Student: The target is a bacterial enamine/imine deaminase: MKNVKKINPESLKVPTRAYSQGVVISLGDAELMYVTGQLSQDVDGNVVAPNDTEAQTKVVFSRIEEVLKEGGMTMDNVVKIQIFIKNITESKLVSALRDEVFKNVKPVSTLVEVSGFIKEDCTIEIEATAYKAH

The starting minibinder is: SNLAERFEVETPSGKVFVLELYPDTSNPNKPFVVFAYLKESASPLIGAQVFRAKSKDDAIRKIKEEN

Computed backbone of the complex, before any changes:
């Protein structure tokens, strides 16, 4: 597809299924980047910090940052995030961590409870959209 | 939070990192998840290094070797 670059950092597990970790769309003097939902996983796809939402949130943000970096972006370019959590009683914890990352950027944000994730011991998943003008 | 320990490490180049260790018994060979960020950073969640370590000493060694 013209003007679409697929982003798969080697520091994360490279997908073997029909998806990419990220895509960059070139729009003339700007780039739009989608980052696939990230779970708390290591390079081998194993769950990191099972059932520990604070640690998992930090892992997820680090993975988003890695995908953004490979696409020529930073966390400051994030314009939208969607946050999916397993337990709504942890929403204040997750919101506080989000606010710390994005206090100066203030992207649009959704935070909702879901019944589960593809990995049983994961408690949070975050996807992001980023934008960069040249 | 399962945070086991938070402490500072000064590297040979004079940088000061904050290290946070979270136990993770699912990996018996490297049972700690480590978050390492510069003390002067505006946010500990941006630019943080995330890695597994065998022990506190292993985490310290890795940060000093790479910084």
């Amino acid at each position: 597809m013209k003007n679409v670059k697929k982003i798969n950092p080697e520091s994360l597990k490279v997908p073997t299924r029909a998806y990419s970790q990220g895509v960059v769309i070139s729009l003339g003097d700007a780039e739009l980047m989608y980052v696939t939902g990230q779970l708390s996983q290591d390079v081998d796809g194993n769950v990191v910090a099972p059932n520990d939402t604070e640690a998992q949130t930090k892992v997820v943000f680090s993975r988003i940052e890695e995908v953004l970096k490979e696409g020529g972006m930073t966390m400051d370019n994030v314009v939208k995030i969607q946050i999916f959590i397993k337990n709504i009683t942890e929403s204040k914890l997750v919101s506080a961590l989000r606010d710390e990352v994005f206090k100066n950027v203030k992207p649009v944000s959704t935070l909702v409870e879901v019944s589960g994730f593809i990995k049983e011991d994961c408690t949070i998943e975050i996807e992001a959209t980023a934008y960069k003008a040249h | 939070s399962n945070l086991a320990e938070r402490f500072e490490v000064e590297t040979p180049s004079g940088k000061v990192f904050v290290l946070e260790l979270y136990p993770d018994t699912s990996n018996p060979n490297k049972p700690f998840v480590v978050f390492a960020y510069l003390k002067e950073s505006a946010s500990p969640l941006i630019g943080a290094q995330v890695f597994r370590a065998k022990s506190k000493d292993d985490a310290i060694r890795k940060i000093k070797e790479e910084n």

Where do they meet?

Tutor: The binder's sheet and loops cover a target helix bearing E54, A55, K58, V59 and E65. They also reach the target's loop from D42 to D52 and another helix bearing L97, E100 and V101. All structures and binding outcomes here are computed estimates, and none has been measured. Each variant mutates the best binder so far, which we call the reference.

Student: Y22, in the binder's second strand, hydrogen-bonds to the target's E54 and K58 and rests against its A55. After Y22A, how well does it bind?

Tutor: Probably less well, and the model cannot place it reliably. Alanine lacks both the ring and the hydroxyl, so it presumably gives up packing and hydrogen bonding together.

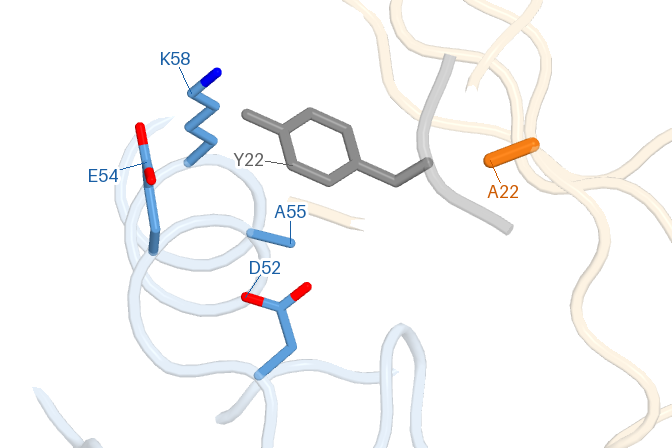
Y22A near the target's D52, E54, A55 and K58, with the old side chain gray, the new one orange and target residues blue. These views use one predicted model apiece and draw its polar contacts as dashes; a bond that most other predictions lack is treated as absent in the text.

Student: The binder's N29, in a loop, and K64, in its helix, make no lasting contact with the target. Would N29D with K64R help or hurt?

Tutor: The pair is predicted to help and becomes the reference. Neither new residue engages the target, so contacts don't explain the gain, and neither mutation can be credited alone.

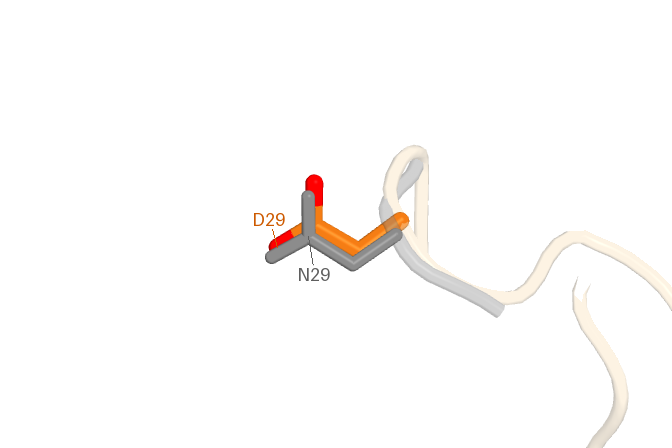
N29D, with no target residue close enough to draw.

Student: R52, in the binder's fourth strand, forms a salt bridge with the target's D42 and a hydrogen bond to its V47 backbone. Say what R52Q does to the interaction.

Tutor: It tightens the predicted interaction and is carried forward. Glutamine only grazes the target's D42 and V48, while binder V50 now meets target S62. Perhaps the shorter, neutral side chain lets the sheet settle better.

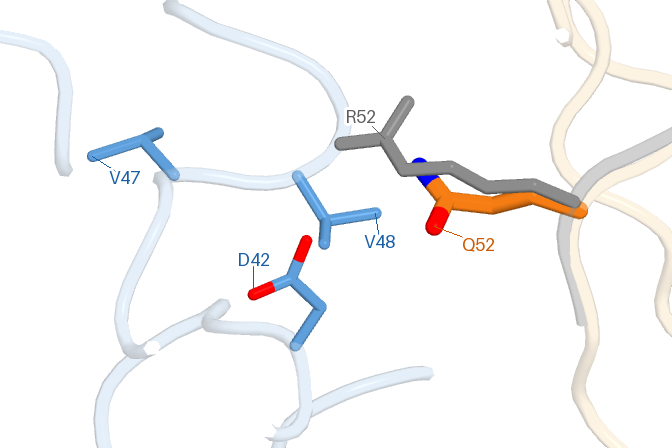
R52Q beside the target's D42, V47 and V48.

Student: Binder N2, in the N-terminal loop, lies against the target's D52 and hydrogen-bonds to it. Is binding enhanced by N2D?

Tutor: No, it is expected to be greatly diminished, and no dependable binding pose emerges. An amide that can donate a hydrogen bond becomes a carboxylate, which the target's aspartate likely repels.

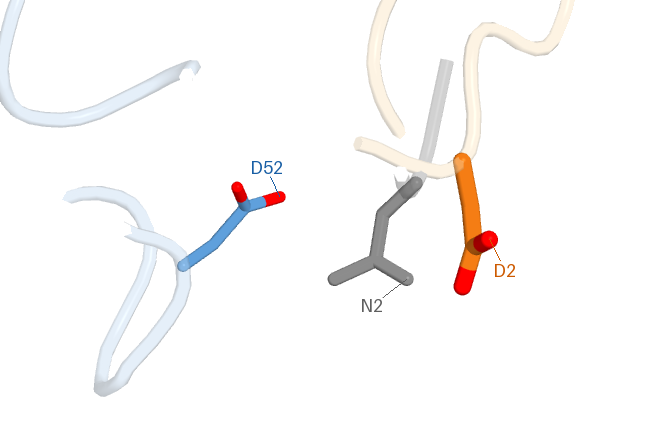
N2D beside the target's D52.

Student: The binder's loop residue I46 touches the target's V101. Is the I46D variant a weaker or stronger partner?

Tutor: Far weaker, by prediction. Aspartate lands near the target's E65, and binder V50 loses target S62. Trading a hydrophobic contact for neighboring negative charges is the likely cost.

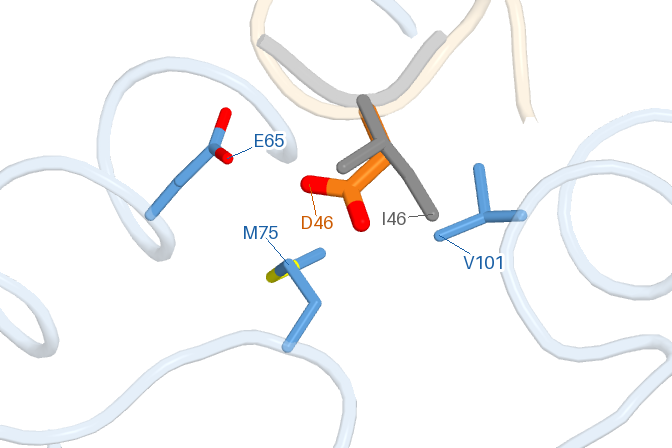
I46D among the target's E65, M75 and V101.

Student: S1, at the binder's tip, hydrogen-bonds to the target's E54. Is S1H likely to strengthen binding?

Tutor: No, the model suggests it weakens it. Histidine finds no consistent partner, perhaps because its ring cannot present a donor where the small hydroxyl does.

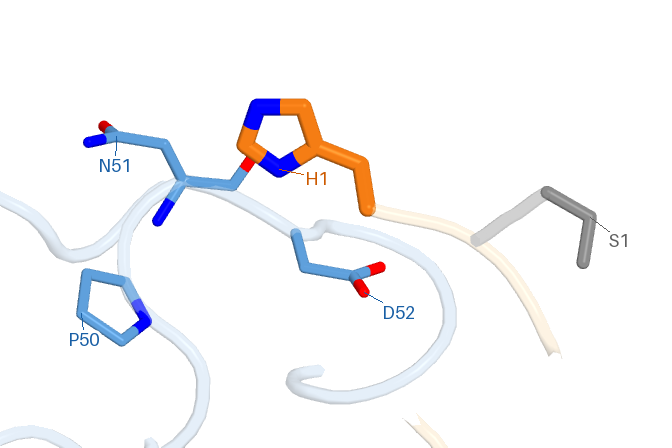
S1H, with the old binder laid onto the new pose, near the target's P50, N51 and D52.

Student: A4, in the binder's first strand, has no regular contact with the target. After A4L, how well does it bind?

Tutor: Probably better, and this becomes the reference. Leucine stays off the target too, but binder D24 shifts its packing from target A49 to V48, and binder S26 gains a hydrogen bond to the target's V47 backbone. The effect seems indirect, possibly through packing within the binder.

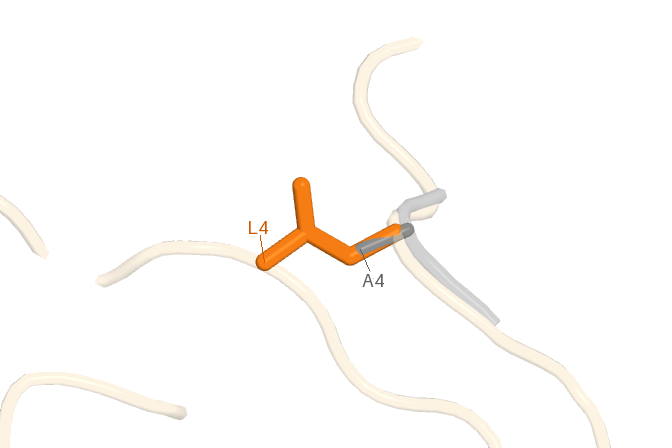
A4L, with no target residue near enough to show.

Student: The binder's loop residue L45 nestles among the target's K58, L97, E100 and V101. Would L45H help or hurt?

Tutor: It is predicted to hurt badly. Histidine keeps the other neighbors but misses target L97. Binder P44 also leaves target E100, although binder I46 picks up target M75. A flat, polar ring probably suits this hydrophobic recess poorly.

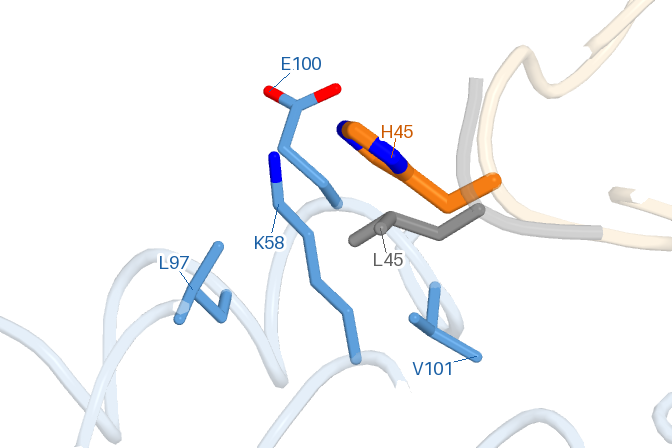
L45H among the target's K58, L97, E100 and V101.

Student: Binder S26, in a loop, touches the target's P50 and hydrogen-bonds to its V47 backbone. Binder V33, in the third strand, touches target V48. Say what S26G with V33A does.

Tutor: It greatly loosens the modelled interaction. Alanine still reaches target V48, but glycine merely brushes target N46, and the binder shifts. Its S1 and Y22 lose their hydrogen bonds to target E54, and its R6 nears the like-charged target K58. Trimming may remove support against the target's loop, though either mutation could be responsible.

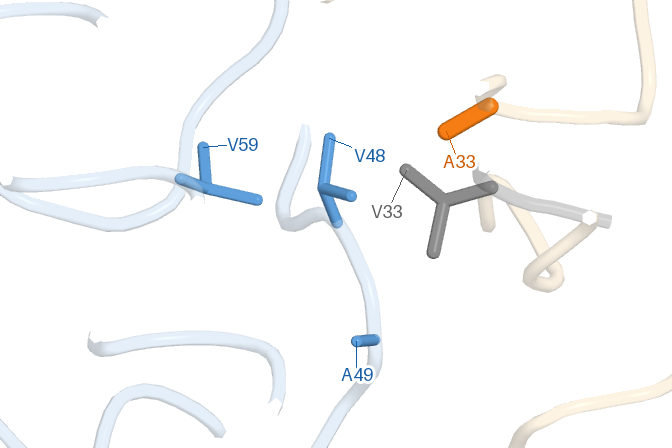
V33A near the target's V48, A49 and V59.

Student: The binder's loop residue D24 lies against the target's V48 and hydrogen-bonds to its A49 backbone. Is binding enhanced by D24E?

Tutor: No, predicted binding is sharply diminished. Glutamate makes the same contacts, so they don't explain the drop. The extra methylene might strain a close fit.

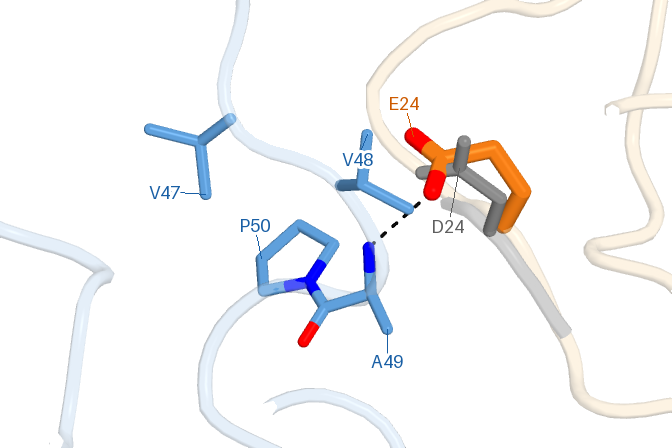
D24E beside the target's V47, V48, A49 and P50.

Student: F35, in the binder's third strand, covers the target's A55, K58 and V59. Is F35L a weaker or stronger partner?

Tutor: Much weaker, the model suggests. Leucine retains only target K58. Binder Y22 loses target E54, binder N2 bonds to target D52 through its backbone instead, and binder R6 approaches target K58. The broad ring probably both covers the helix and positions its neighbors.

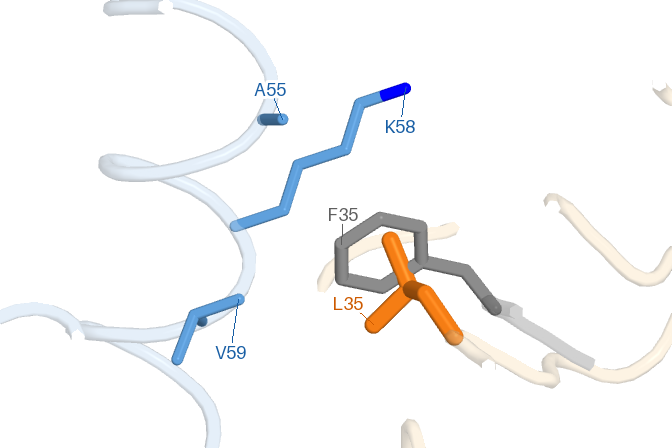
F35L facing the target's A55, K58 and V59.

Student: Back to binder N2, with its packing and hydrogen bond at the target's D52. Is N2S likely to strengthen binding?

Tutor: No, it is probably neutral, so the reference stays. Serine keeps a hydrogen bond to target D52 and adds one from its backbone to target E54. Binder Y22 gains packing against target K58, while binder V50 loses target S62. Taken with N2D, this suggests the position needs a neutral donor.

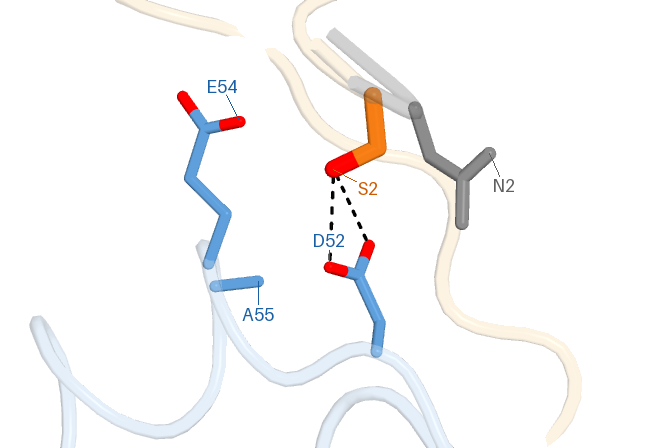
N2S near the target's D52, E54 and A55.

Student: Binder Y22 engages the target's E54, A55 and K58, and binder I46 touches its V101. After Y22D with I46W, how well does it bind?

Tutor: Probably far less well, with no trustworthy placement on the target. Aspartate removes the ring and could repel target E54, while tryptophan may crowd its site. Y22A makes position 22 a suspect, but this pair cannot tell us how tryptophan fares alone.

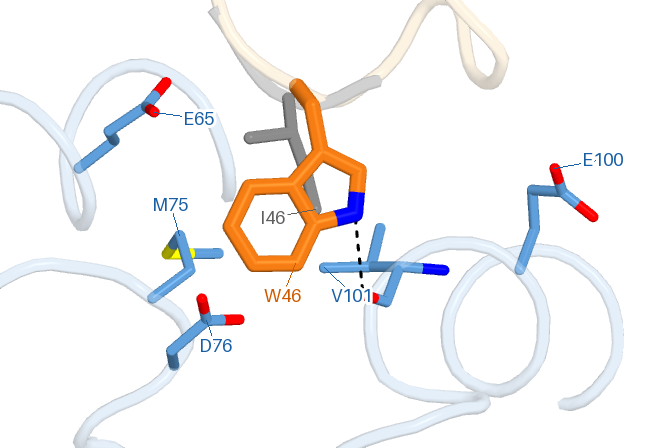
I46W near the target's E65, M75, D76, E100 and V101.

Student: The binder's loop residue A48 only skims the target's S62 and E65. Would A48L help or hurt?

Tutor: It is expected to help, and we carry it forward. Leucine lies against target K58, and its backbone hydrogen-bonds to target S62. Binder I46 gains target M75, while binder V50 loses target S62. The larger side chain plausibly fills space beside the lysine's hydrocarbon stem.

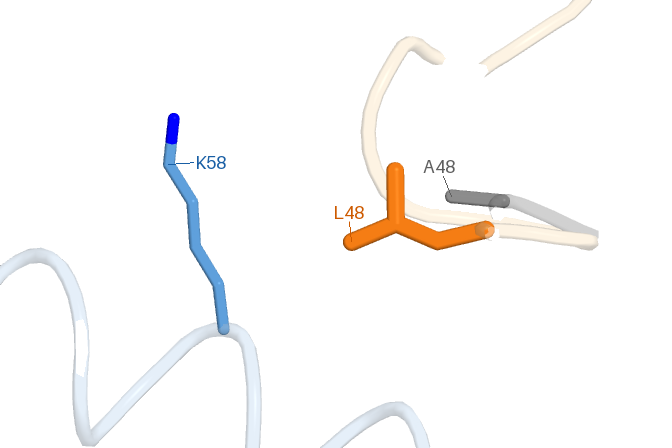
A48L beside the target's K58.

Student: Binder I46 now touches the target's M75 and V101, while binder Q52 grazes its D42 and V48. Say what I46A with Q52R does.

Tutor: It loosens the predicted interaction greatly. Alanine gives up both hydrophobic partners and just brushes target E65. Arginine regains target D42 and the V47 backbone, but binder S26 loses its bond to that backbone, and binder D24 slips from target V48 to A49. Both mutations may contribute, since I46D and R52Q point the same way.

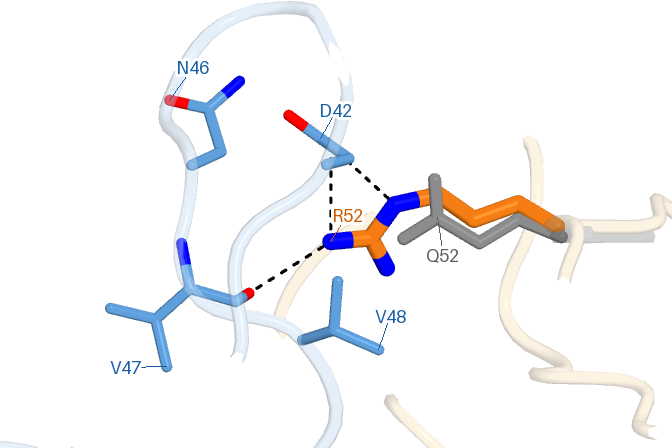
Q52R near the target's D42, N46, V47 and V48.

Student: Return to binder S1 and its hydrogen bond to the target's E54. Is binding enhanced by S1N?

Tutor: No, it is heavily diminished in the prediction. Asparagine touches target E54 without hydrogen-bonding to it. As with histidine, a larger polar group seems unable to reproduce serine's geometry.

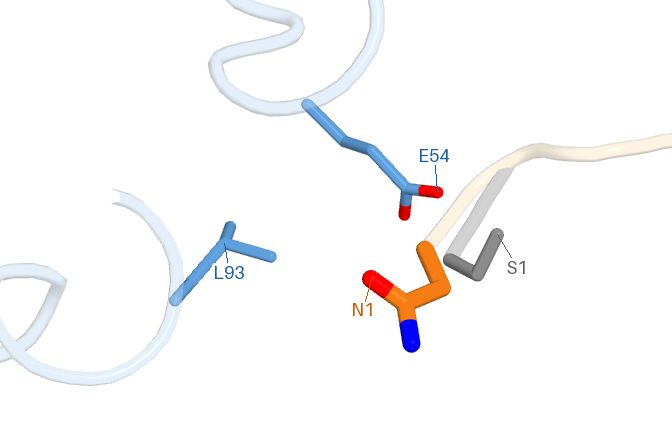
S1N near the target's E54 and L93.

Student: The binder's loop residue S43 hydrogen-bonds to the target's E100. Is S43R a weaker or stronger partner?

Tutor: Stronger, the model indicates, and it becomes the reference. Arginine forms a salt bridge with target D76 and a hydrogen bond to the target's V101 backbone. Its reach and charge probably suit this acidic edge, outweighing the loss of binder L48's backbone bond to target S62.

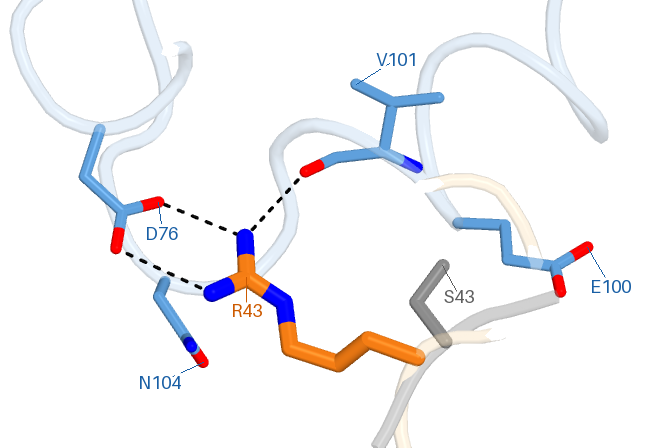
S43R among the target's D76, E100, V101 and N104.

Student: Binder F35 still covers the target's A55, K58 and V59. Is F35H likely to strengthen binding?

Tutor: No, it probably weakens it greatly. Histidine touches target A55 and K58 but misses V59, and binder Y22 again loses target E54. Leucine also misses target V59, so the position seems to need a ring that is both large and nonpolar.

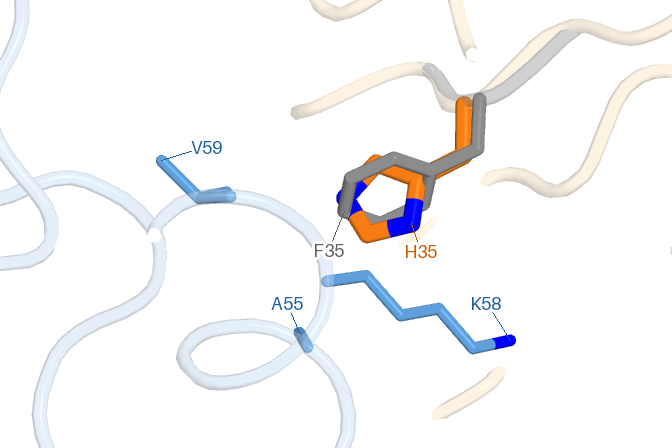
F35H facing the target's A55, K58 and V59.

Student: Which design comes out best overall?

Tutor: The one carrying A4L, N29D, S43R, A48L, R52Q and K64R. It is predicted to bind far better than the start, with a confidently modelled interface. Its sequence is: SNLLERFEVETPSGKVFVLELYPDTSNPDKPFVVFAYLKESARPLIGLQVFQAKSKDDAIRKIREEN

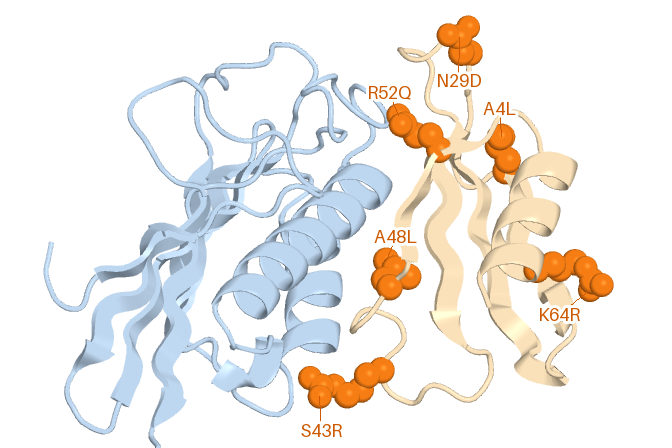
The whole final complex, with the target pale blue, the binder pale orange and side chains that differ from the start as orange spheres.

Student: So what does this target want from a binder?

Tutor: The predictions favor an aromatic center, with binder F35 over the target's A55, K58 and V59, and binder Y22 hydrogen-bonding to its E54 and K58. Alongside, they favor hydrophobic side chains, with binder L45 reaching target L97 and V101, and binder I46 meeting target M75 and V101.

At the edges, they favor precisely sized polar residues: serine at binder position 1 for target E54, asparagine or serine at 2 for target D52, aspartate at 24 for the target's A49 backbone, and arginine at 43 for target D76. Leucine is preferred at binder positions 4 and 48, though the first acts from outside the interface and the second's contacts come and go. Glutamine is preferred to arginine at binder position 52, so a salt bridge is not automatically worth keeping.

The predictions argue against acidic residues facing the target's D52 or E65, against shrinking the binder's aromatics or putting histidine in its hydrophobic contacts, against trimming its S26 and V33 together, and against lengthening its S1 or D24.